# Fitting a minibinder to a tryptophan-rich surface

A tryptophan on a loop, with more tryptophans nearby, marked the site on our target, a DUF192 domain-containing protein from Acidithiobacillus. Facing it was a 63-residue minibinder with two helices and a trailing loop. Every structure and binding effect described here was predicted by computation, not measured.

The target sequence: MSRPGSIWRGGQCLWPRARIADDALSRAWGLLGKHRLEPEQALWLTPCAGVHMWGMRFPLDLLWLDAHGRILALREGLQPWRWAWPGQEGVVATVEAAAGSIERLGLAPGQDLEWRDAMAADLPPLAV

The starting binder: DLDMDKLSKEPKKLWDEYEKASEGEKEKAFKKFMEKSMEGVKQMEDYFKKQGYKNAPFRNFIH

Backbone model:
């Protein structure tokens, strides 16, 4: 199953309630069956490059990352029943976030993201 | 050439059947949707691998 944690840009926590899916079962659970994603939530899929929205009920923002967590490409507002592909080599992971997150957080190619496991982080902002 | 509208046709039909299914029928209808969707995902992955992308996995459903 996917593992809880957080996603950071330098010293700034962007998604305190993230999950990482790094095997076939974890990736399969994804966002299927959910009605929406909260702004504090994201899913880090690895390995992953292509995204289809079959059976999805809400749009997503996508970030395509290289092996070092650098943003190589973005897609805003991918709609249900559509699909996206990053269009370049080097992508090893995809982050799925609520539609609007790219604009809200000022995300851009060249920024570096870091995954931190929940066990390593004792300050989840929404641990209420 | 990969025709995404054609690939989504049967999965979308099966999703509509799942949405309409009674509570007792939803699990079976969902499994049909998943099975057909996985066939389509395989075709997408194969297409992009033929185009030379080494890291081609799509998000897969497995149950």
């Amino acid at each position: 199953m996917s593992r809880p944690g957080s996603i950071w840009r330098g010293g700034q926590c962007l998604w305190p309630r993230a999950r990482i899916a790094d095997d076939a079962l974890s990736r399969a659970w994804g966002l299927l069956g959910k009605h929406r994603l909260e702004p504090e939530q994201a899913l880090w899929l690895t390995p992953c490059a292509g995204v289809h929205m079959w059976g999805m009920r809400f749009p997503l923002d996508l970030l395509w990352l290289d092996a070092h967590g650098r943003i190589l490409a973005l897609r805003e507002g991918l709609q249900p029943w559509r699909w996206a592909w990053p269009g370049q080599e080097g992508v090893v992971a995809t982050v799925e976030a609520a539609a609007g997150s790219i604009e809200r957080l000022g995300l851009a190619p060249g920024q570096d993201l870091e995954w931190r496991d929940a066990m390593a982080a004792d300050l989840p902002p929404l641990a209420v | 050439d990969l025709d995404m509208d054609k690939l989504s046709k049967e999965p979308k039909k099966l999703w509509d059947e799942y949405e309409k299914a009674s509570e007792g029928e939803k699990e079976k209808a969902f499994k049909k949707f998943m099975e057909k969707s996985m066939e389509g995902v395989k075709q997408m992955e194969d297409y992009f691998k033929k185009q030379g992308y080494k890291n081609a996995p799509f998000r897969n459903f497995i149950h």

Each trial altered the incumbent, meaning the best binder up to that point.

## Trial 1: positions 52 and 54

We began in the binder's loop, changing glycine 52 to aspartate and lysine 54 to histidine. Both had only grazed target Glu89. The resulting complex was predicted to be looser than the starting one, which remained the incumbent.

The histidine hydrogen-bonded to target Glu89, and binder Asn55 found new partners. However, binder Tyr53 left target Gln88 and Glu89, and binder Pro57 lost its backbone hydrogen bond to target Gly50. Those losses may have outweighed the gains.

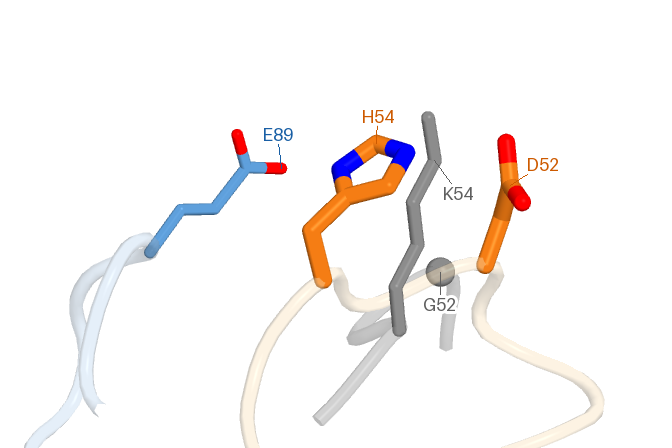
Lysine 54 to histidine and glycine 52 to aspartate beside target Glu89, with old side chains gray, new ones orange and target residues blue. Here and below, any dashes link polar atoms that lie close in one sampled model; the discussion ignores those that don't recur across predictions.

## Trial 2: positions 53 and 58

In the same loop, we changed tyrosine 53 to phenylalanine and phenylalanine 58 to tyrosine. Tyr53 had rested against target Trp85, Gln88 and Glu89, and Phe58 against target Gly50, Val51, Trp83 and Trp85. Together, the substitutions were expected to weaken binding.

Phe53 retained only target Trp85, Tyr58 made just glancing contacts, and binder Pro57 lost its backbone bonds. Perhaps the largely nonpolar niche around position 58 could not accommodate a hydroxyl, though either substitution could have contributed.

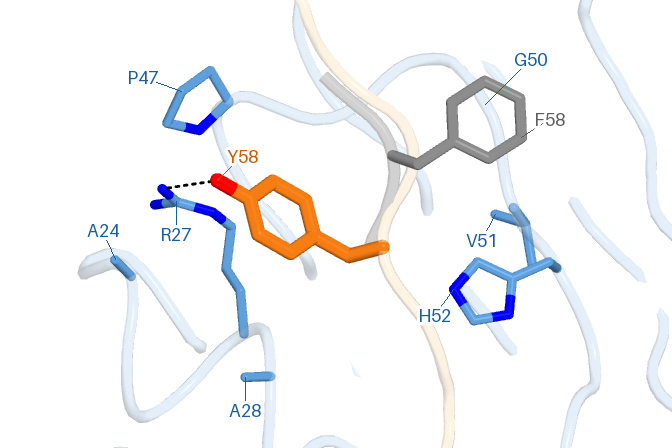
Phenylalanine 58 to tyrosine, with target Arg27, Pro47, Gly50 and Val51.

## Trial 3: position 7

On the first helix, we changed leucine 7 to tyrosine. The leucine had leaned on target Trp54. In the prediction, this seemed to hurt binding.

The tyrosine still met that tryptophan, but the binder repositioned, separating its Met44 from target His52 and its Tyr53 from target Gln88 and Glu89. The ring was probably too bulky here.

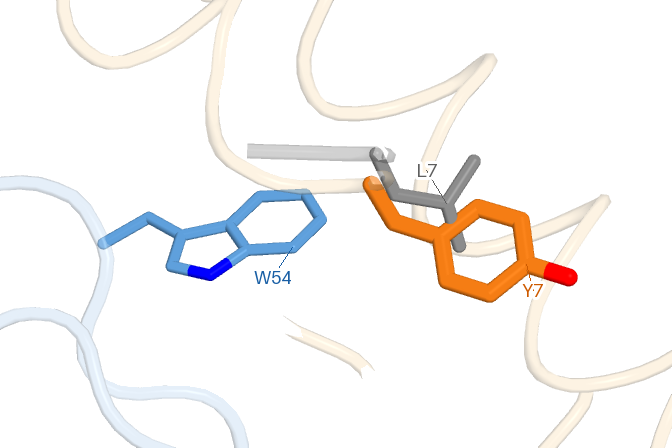
Leucine 7 to tyrosine, beside target Trp54.

## Trial 4: position 48

On the second helix, we changed phenylalanine 48 to asparagine. Its ring had bridged target Trp83 and Trp85. The modelled complex was likely looser than the incumbent's.

Asparagine reached only target Trp85, and binder Arg59 lost its backbone bond to target Gly50. A small polar amide was presumably poor cover for two broad aromatic surfaces.

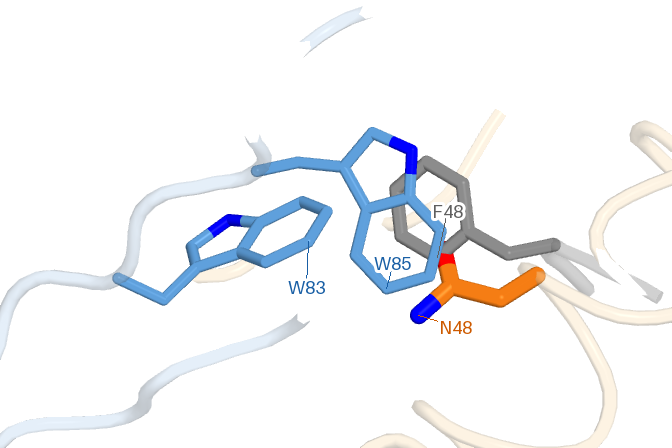
Phenylalanine 48 to asparagine, with target Trp83 and Trp85.

## Trial 5: positions 4 and 63

We changed methionine 4 to phenylalanine and histidine 63 to arginine. The methionine, on the first helix, had touched target Trp83, while the terminal histidine had no lasting partner. The pair was expected to improve binding, and this design became the incumbent.

Phe4 spread across target Trp54, Trp81, Arg82 and Trp83, and Arg63 met target Asp23. Binder Leu2 also reached target Trp83, and binder Ser8 hydrogen-bonded to target Trp54. A flat ring among tryptophans offered a plausible explanation, but this trial could not divide the credit.

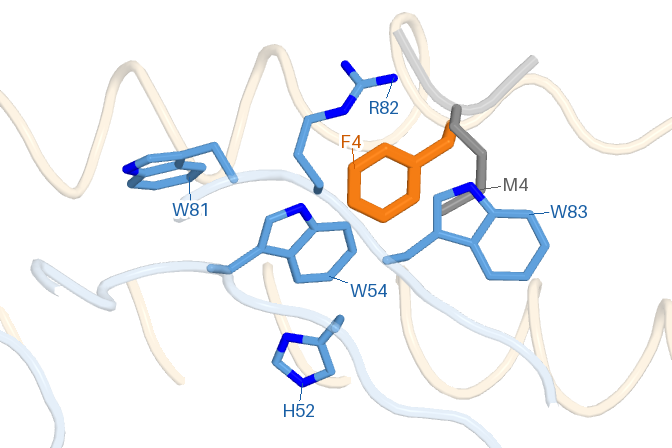
Methionine 4 to phenylalanine, with target His52, Trp54, Trp81, Arg82 and Trp83.

## Trial 6: position 2

Just ahead of the first helix, we changed leucine 2 to phenylalanine. The leucine had lain against target Trp83. Computationally, this seemed not to matter for binding, so leucine stayed.

The ring met the same tryptophan, and binder Phe4 picked up target His52. Either hydrophobic side chain apparently sufficed at this edge.

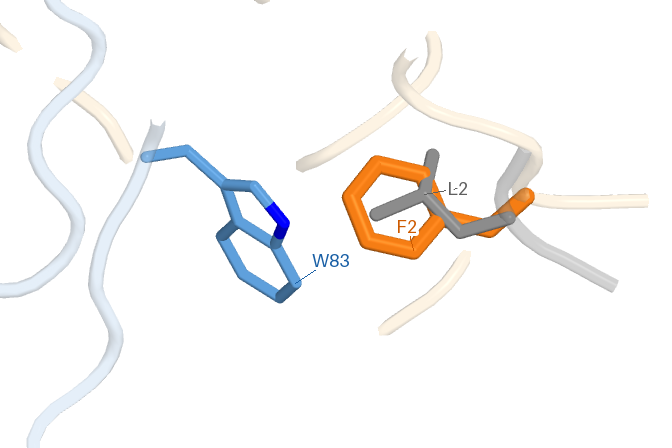
Leucine 2 to phenylalanine, beside target Trp83.

## Trial 7: position 11

Within the first helix, we changed proline 11 to methionine. The proline had sat against target Trp54. The complex was predicted to be about as tight as the incumbent's, and proline stayed.

Methionine preserved that contact. Binder Phe33 gained target Trp81, but binder Leu2 and Phe4 gave up some tryptophan contacts, so gains and losses may have cancelled.

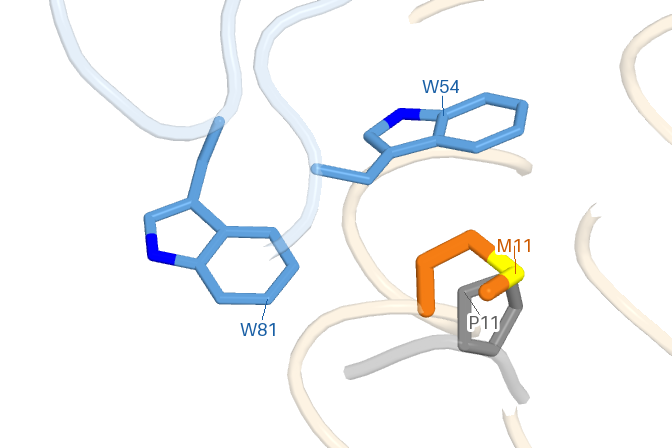
Proline 11 to methionine, with target Trp54 and Trp81.

## Trial 8: positions 7 and 48

We changed leucine 7 to valine and phenylalanine 48 to leucine. In this incumbent, Leu7 only brushed target Trp54, while Phe48 still spanned target Trp83 and Trp85. The combination was expected to weaken binding.

Valine settled against target Trp54 and Leu48 kept both partners, but binder Phe58 lost target Trp85. A smaller residue at 48 may have supported that aromatic cluster less well, although valine's role was unresolved.

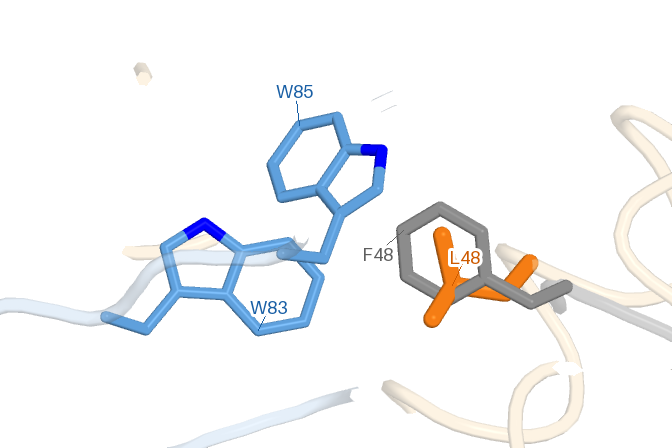
Phenylalanine 48 to leucine, with target Trp83 and Trp85.

## Trial 9: position 58

Back in the loop, we changed phenylalanine 58 to leucine. The ring had nestled among target Gly50, Val51, Trp83 and Trp85. By prediction, this seemed to hurt binding.

Leucine found no stable partner, the binder moved, and its Pro57 lost the backbone bond to target Ala49. Hydrophobicity alone was apparently insufficient without the ring's size and shape.

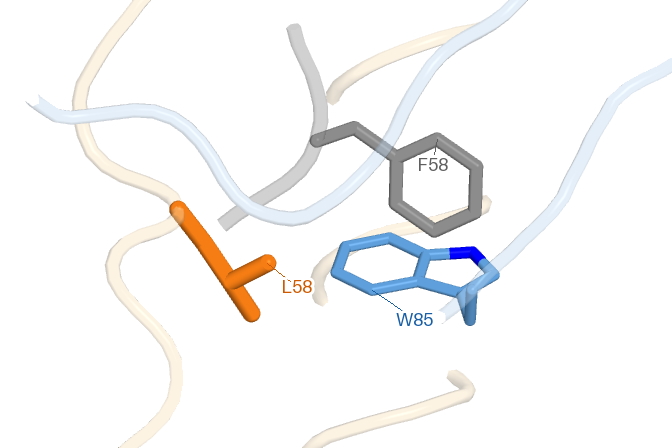
Phenylalanine 58 to leucine near target Trp85, with the old binder superimposed on the new pose.

## Trial 10: position 4

We changed phenylalanine 4 to methionine, restoring the original residue while retaining binder Arg63. The ring had touched target Trp54, Trp81, Arg82 and Trp83. The computed complex was likely looser than the incumbent's.

Methionine reached only target Trp83, and the contact from binder Leu2 and hydrogen bond from binder Ser8 disappeared. This isolated a predicted benefit of Phe4, probably from tying neighboring tryptophans together.

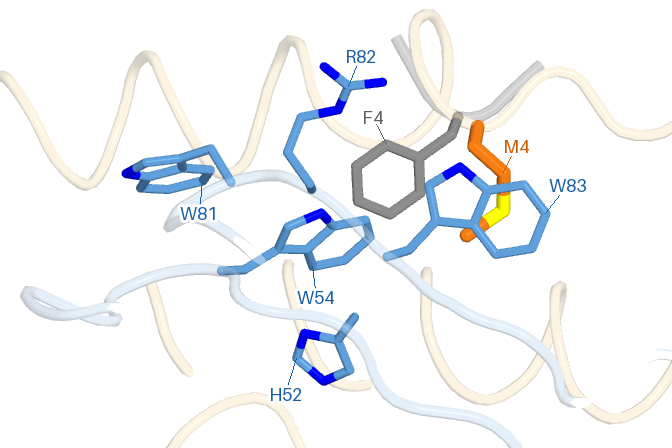
Phenylalanine 4 to methionine, with target His52, Trp54, Trp81, Arg82 and Trp83.

## Trial 11: position 58

Next we changed phenylalanine 58 to methionine, offering a flexible chain to the niche lined by target Gly50, Val51, Trp83 and Trp85. This was expected to weaken binding.

Methionine merely skimmed target Gly50, the binder shifted, and its Pro57 lost the backbone bond to that glycine. Together with tyrosine and leucine, this suggested that a plain phenyl ring held the loop in place.

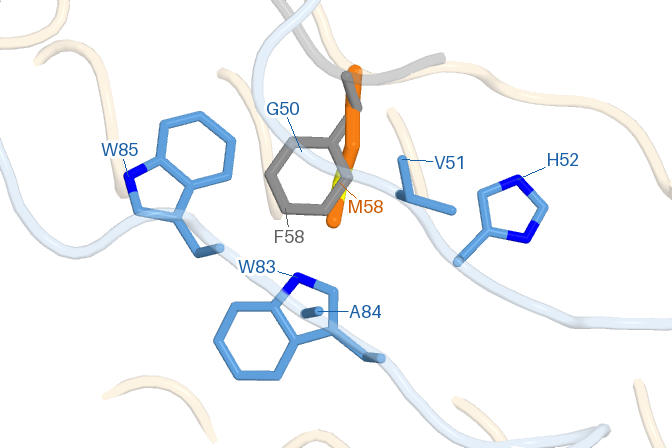
Phenylalanine 58 to methionine, with target Gly50, Val51, Trp83 and Trp85.

## Trial 12: positions 33 and 48

On the second helix, we changed phenylalanine 33 to tryptophan and phenylalanine 48 to tyrosine. Phe33 had contacted target Trp54, and Phe48 target Trp83 and Trp85. In the model, the pair seemed to hurt binding.

Trp33 added target Leu32. Tyr48 kept target Trp85 but exchanged its nonpolar contact with target Trp83 for a hydrogen bond. That may have been a poor trade, though the bulkier Trp33 could also have been responsible.

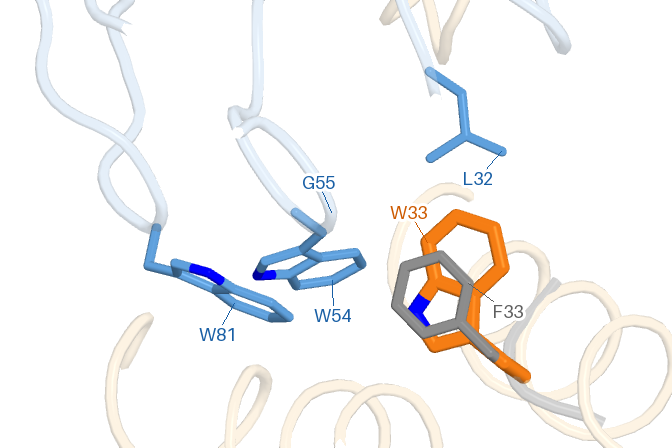
Phenylalanine 33 to tryptophan, with target Leu32, Trp54, Gly55 and Trp81.

## Trial 13: position 59

In the loop, we changed arginine 59 to lysine. Arginine had lain against target Leu45 and Glu96, forming a salt bridge to the latter and a backbone bond to target Gly50. The complex was predicted to be tighter, giving us a new incumbent.

Lysine kept the salt bridge, the backbone bond and target Leu45, while adding contact with target Val51 and a hydrogen bond to target His52. Binder Phe4 also reached that histidine. The slimmer side chain probably fitted better while supplying the same charge.

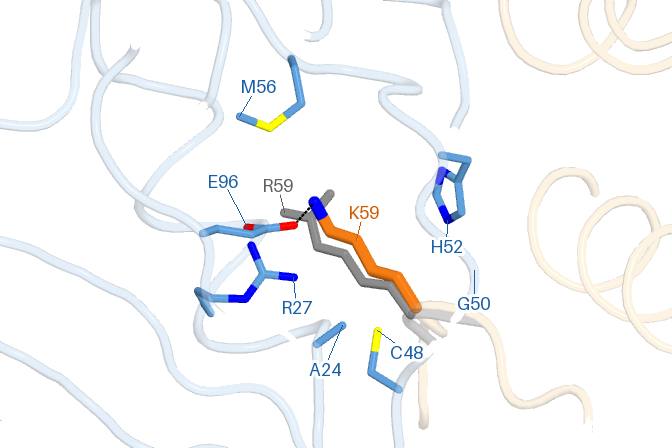
Arginine 59 to lysine, with target Gly50, His52 and Glu96.

## Trial 14: position 62

Near the binder's end, we changed isoleucine 62 to asparagine. The isoleucine had no consistent target contact in this incumbent. The substitution was expected to weaken binding greatly.

Asparagine only brushed target Ala24. Binder Met44 lost target His52, binder Lys59 lost its hydrogen bond to that histidine, and binder Pro57 left target Cys48. These indirect changes did not readily explain so large an effect.

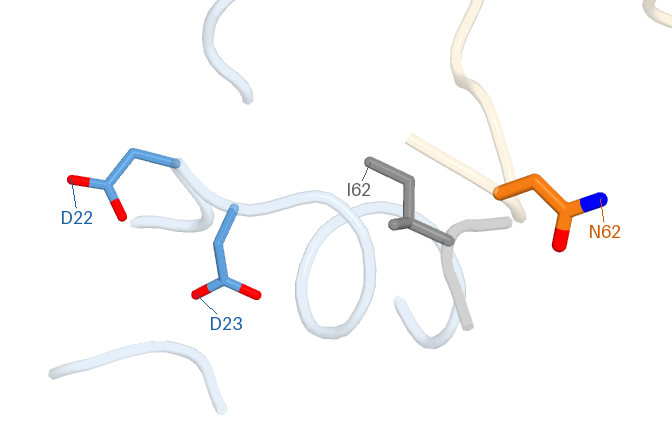
Isoleucine 62 to asparagine, near target Asp22 and Asp23.

## Trial 15: position 57

We changed proline 57 to asparagine. This loop proline had touched target Pro47 and Cys48 and made backbone bonds to target Ala49 and Gly50. In the prediction, the substitution seemed to help binding, and it joined the incumbent.

Asparagine kept those bonds and target Pro47. Binder Asn55 gained a hydrogen bond to the backbone of target Val91, although binder Tyr53 and Ala56 lost interactions with target Trp85. Removing proline's constraint may have let the loop settle more comfortably.

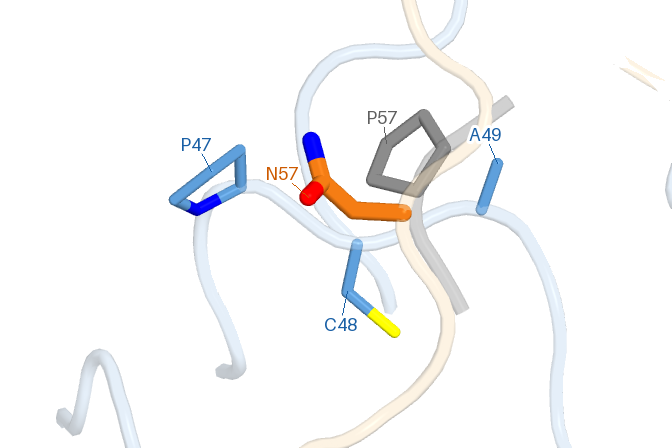
Proline 57 to asparagine, with target Pro47, Cys48 and Ala49.

## Trial 16: position 62

With binder Asn57 in place, we again changed isoleucine 62 to asparagine. The isoleucine now rested on target Ser26. This time the complex was predicted to be about as tight as the incumbent's, and isoleucine stayed.

Asparagine had no persistent partner, and binder Lys59 rearranged its interactions with target His52. The contrast with trial 14 suggested that this substitution's effect depended on the surrounding loop.

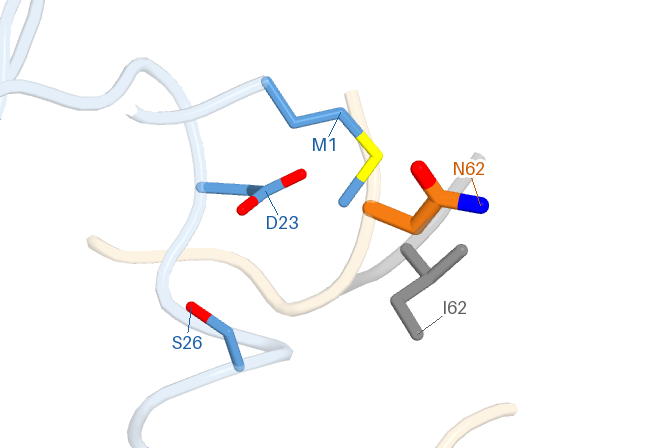
Isoleucine 62 to asparagine, near target Met1, Asp23 and Ser26.

## Trial 17: positions 37 and 61

We changed serine 37 to aspartate on the second helix and phenylalanine 61 to tryptophan in the loop. They had touched target Trp54 and His52, respectively. The pair was expected to weaken binding severely.

Aspartate hydrogen-bonded to target His52, but the binder moved. Its Trp61 lay against target Cys48, Ala49 and Trp85 and took over the backbone bonds to target Ala49 and Gly50 from binder Asn57. This altered loop register probably carried a cost, as might a charge beside target Trp54.

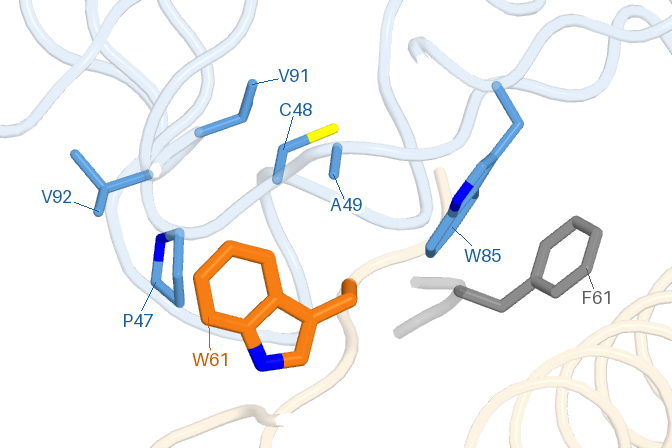
Phenylalanine 61 to tryptophan near target Cys48, Ala49 and Trp85, with the old binder superimposed on the new pose.

## Trial 18: positions 30 and 53

We changed phenylalanine 30 to methionine and tyrosine 53 to glycine. Phe30, on the second helix, had covered target Trp29 and Leu32, and Tyr53 had covered target Trp85, Gln88 and Glu89. Computationally, the pair seemed to hurt binding badly.

Methionine kept both partners, but glycine held none. The binder shifted, its Asn55 and Asn57 lost hydrogen bonds, and its Phe58 left target Val51. Losing the tyrosine's support was the likelier cause, though it was not tested alone.

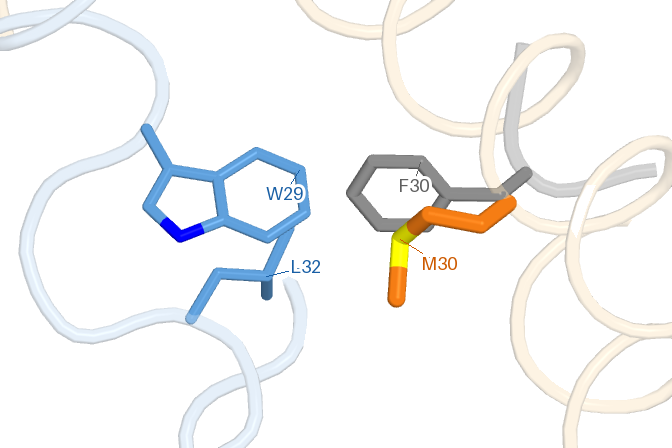
Phenylalanine 30 to methionine, with target Trp29 and Leu32.

## What this target wants

The best design came from trial 15, carrying Phe4, Asn57, Lys59 and Arg63. It was predicted to bind far better than the starting binder, with a confidently modelled interface.

Its sequence: DLDFDKLSKEPKKLWDEYEKASEGEKEKAFKKFMEKSMEGVKQMEDYFKKQGYKNANFKNFIR

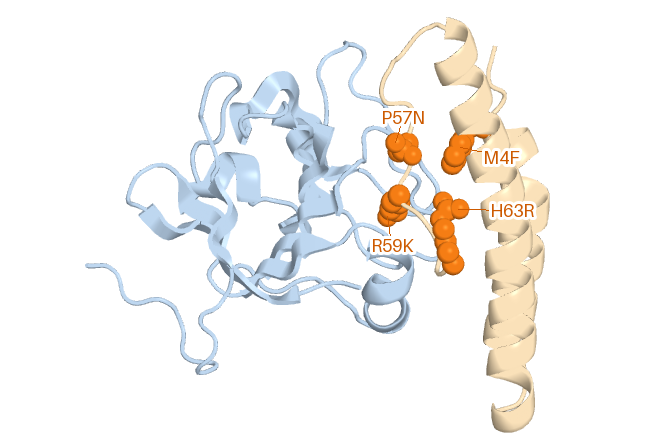
The final complex, with the target pale blue, the binder pale orange and side chains that differ from the start as orange spheres.

The predictions favored hydrophobic cover for the target's tryptophans. Both binder helices surrounded target Trp54, while phenylalanines at binder positions 4, 48 and 58 met target Trp83 and its neighbors. Binder Tyr53 appeared to brace the loop against target Trp85, Gln88 and Glu89.

They also favored a loop paired through its backbone with target Ala49 and Gly50, with asparagine at binder position 57 and lysine at 59 reaching target Glu96. Binder positions 2 and 11 tolerated the hydrophobic alternatives tried, and Arg63's own value remained unknown.

What the predictions disfavored was replacing those phenylalanines with smaller or more polar residues, putting tyrosine at binder position 7, or disturbing the loop's backbone pairing, even in exchange for new hydrogen bonds.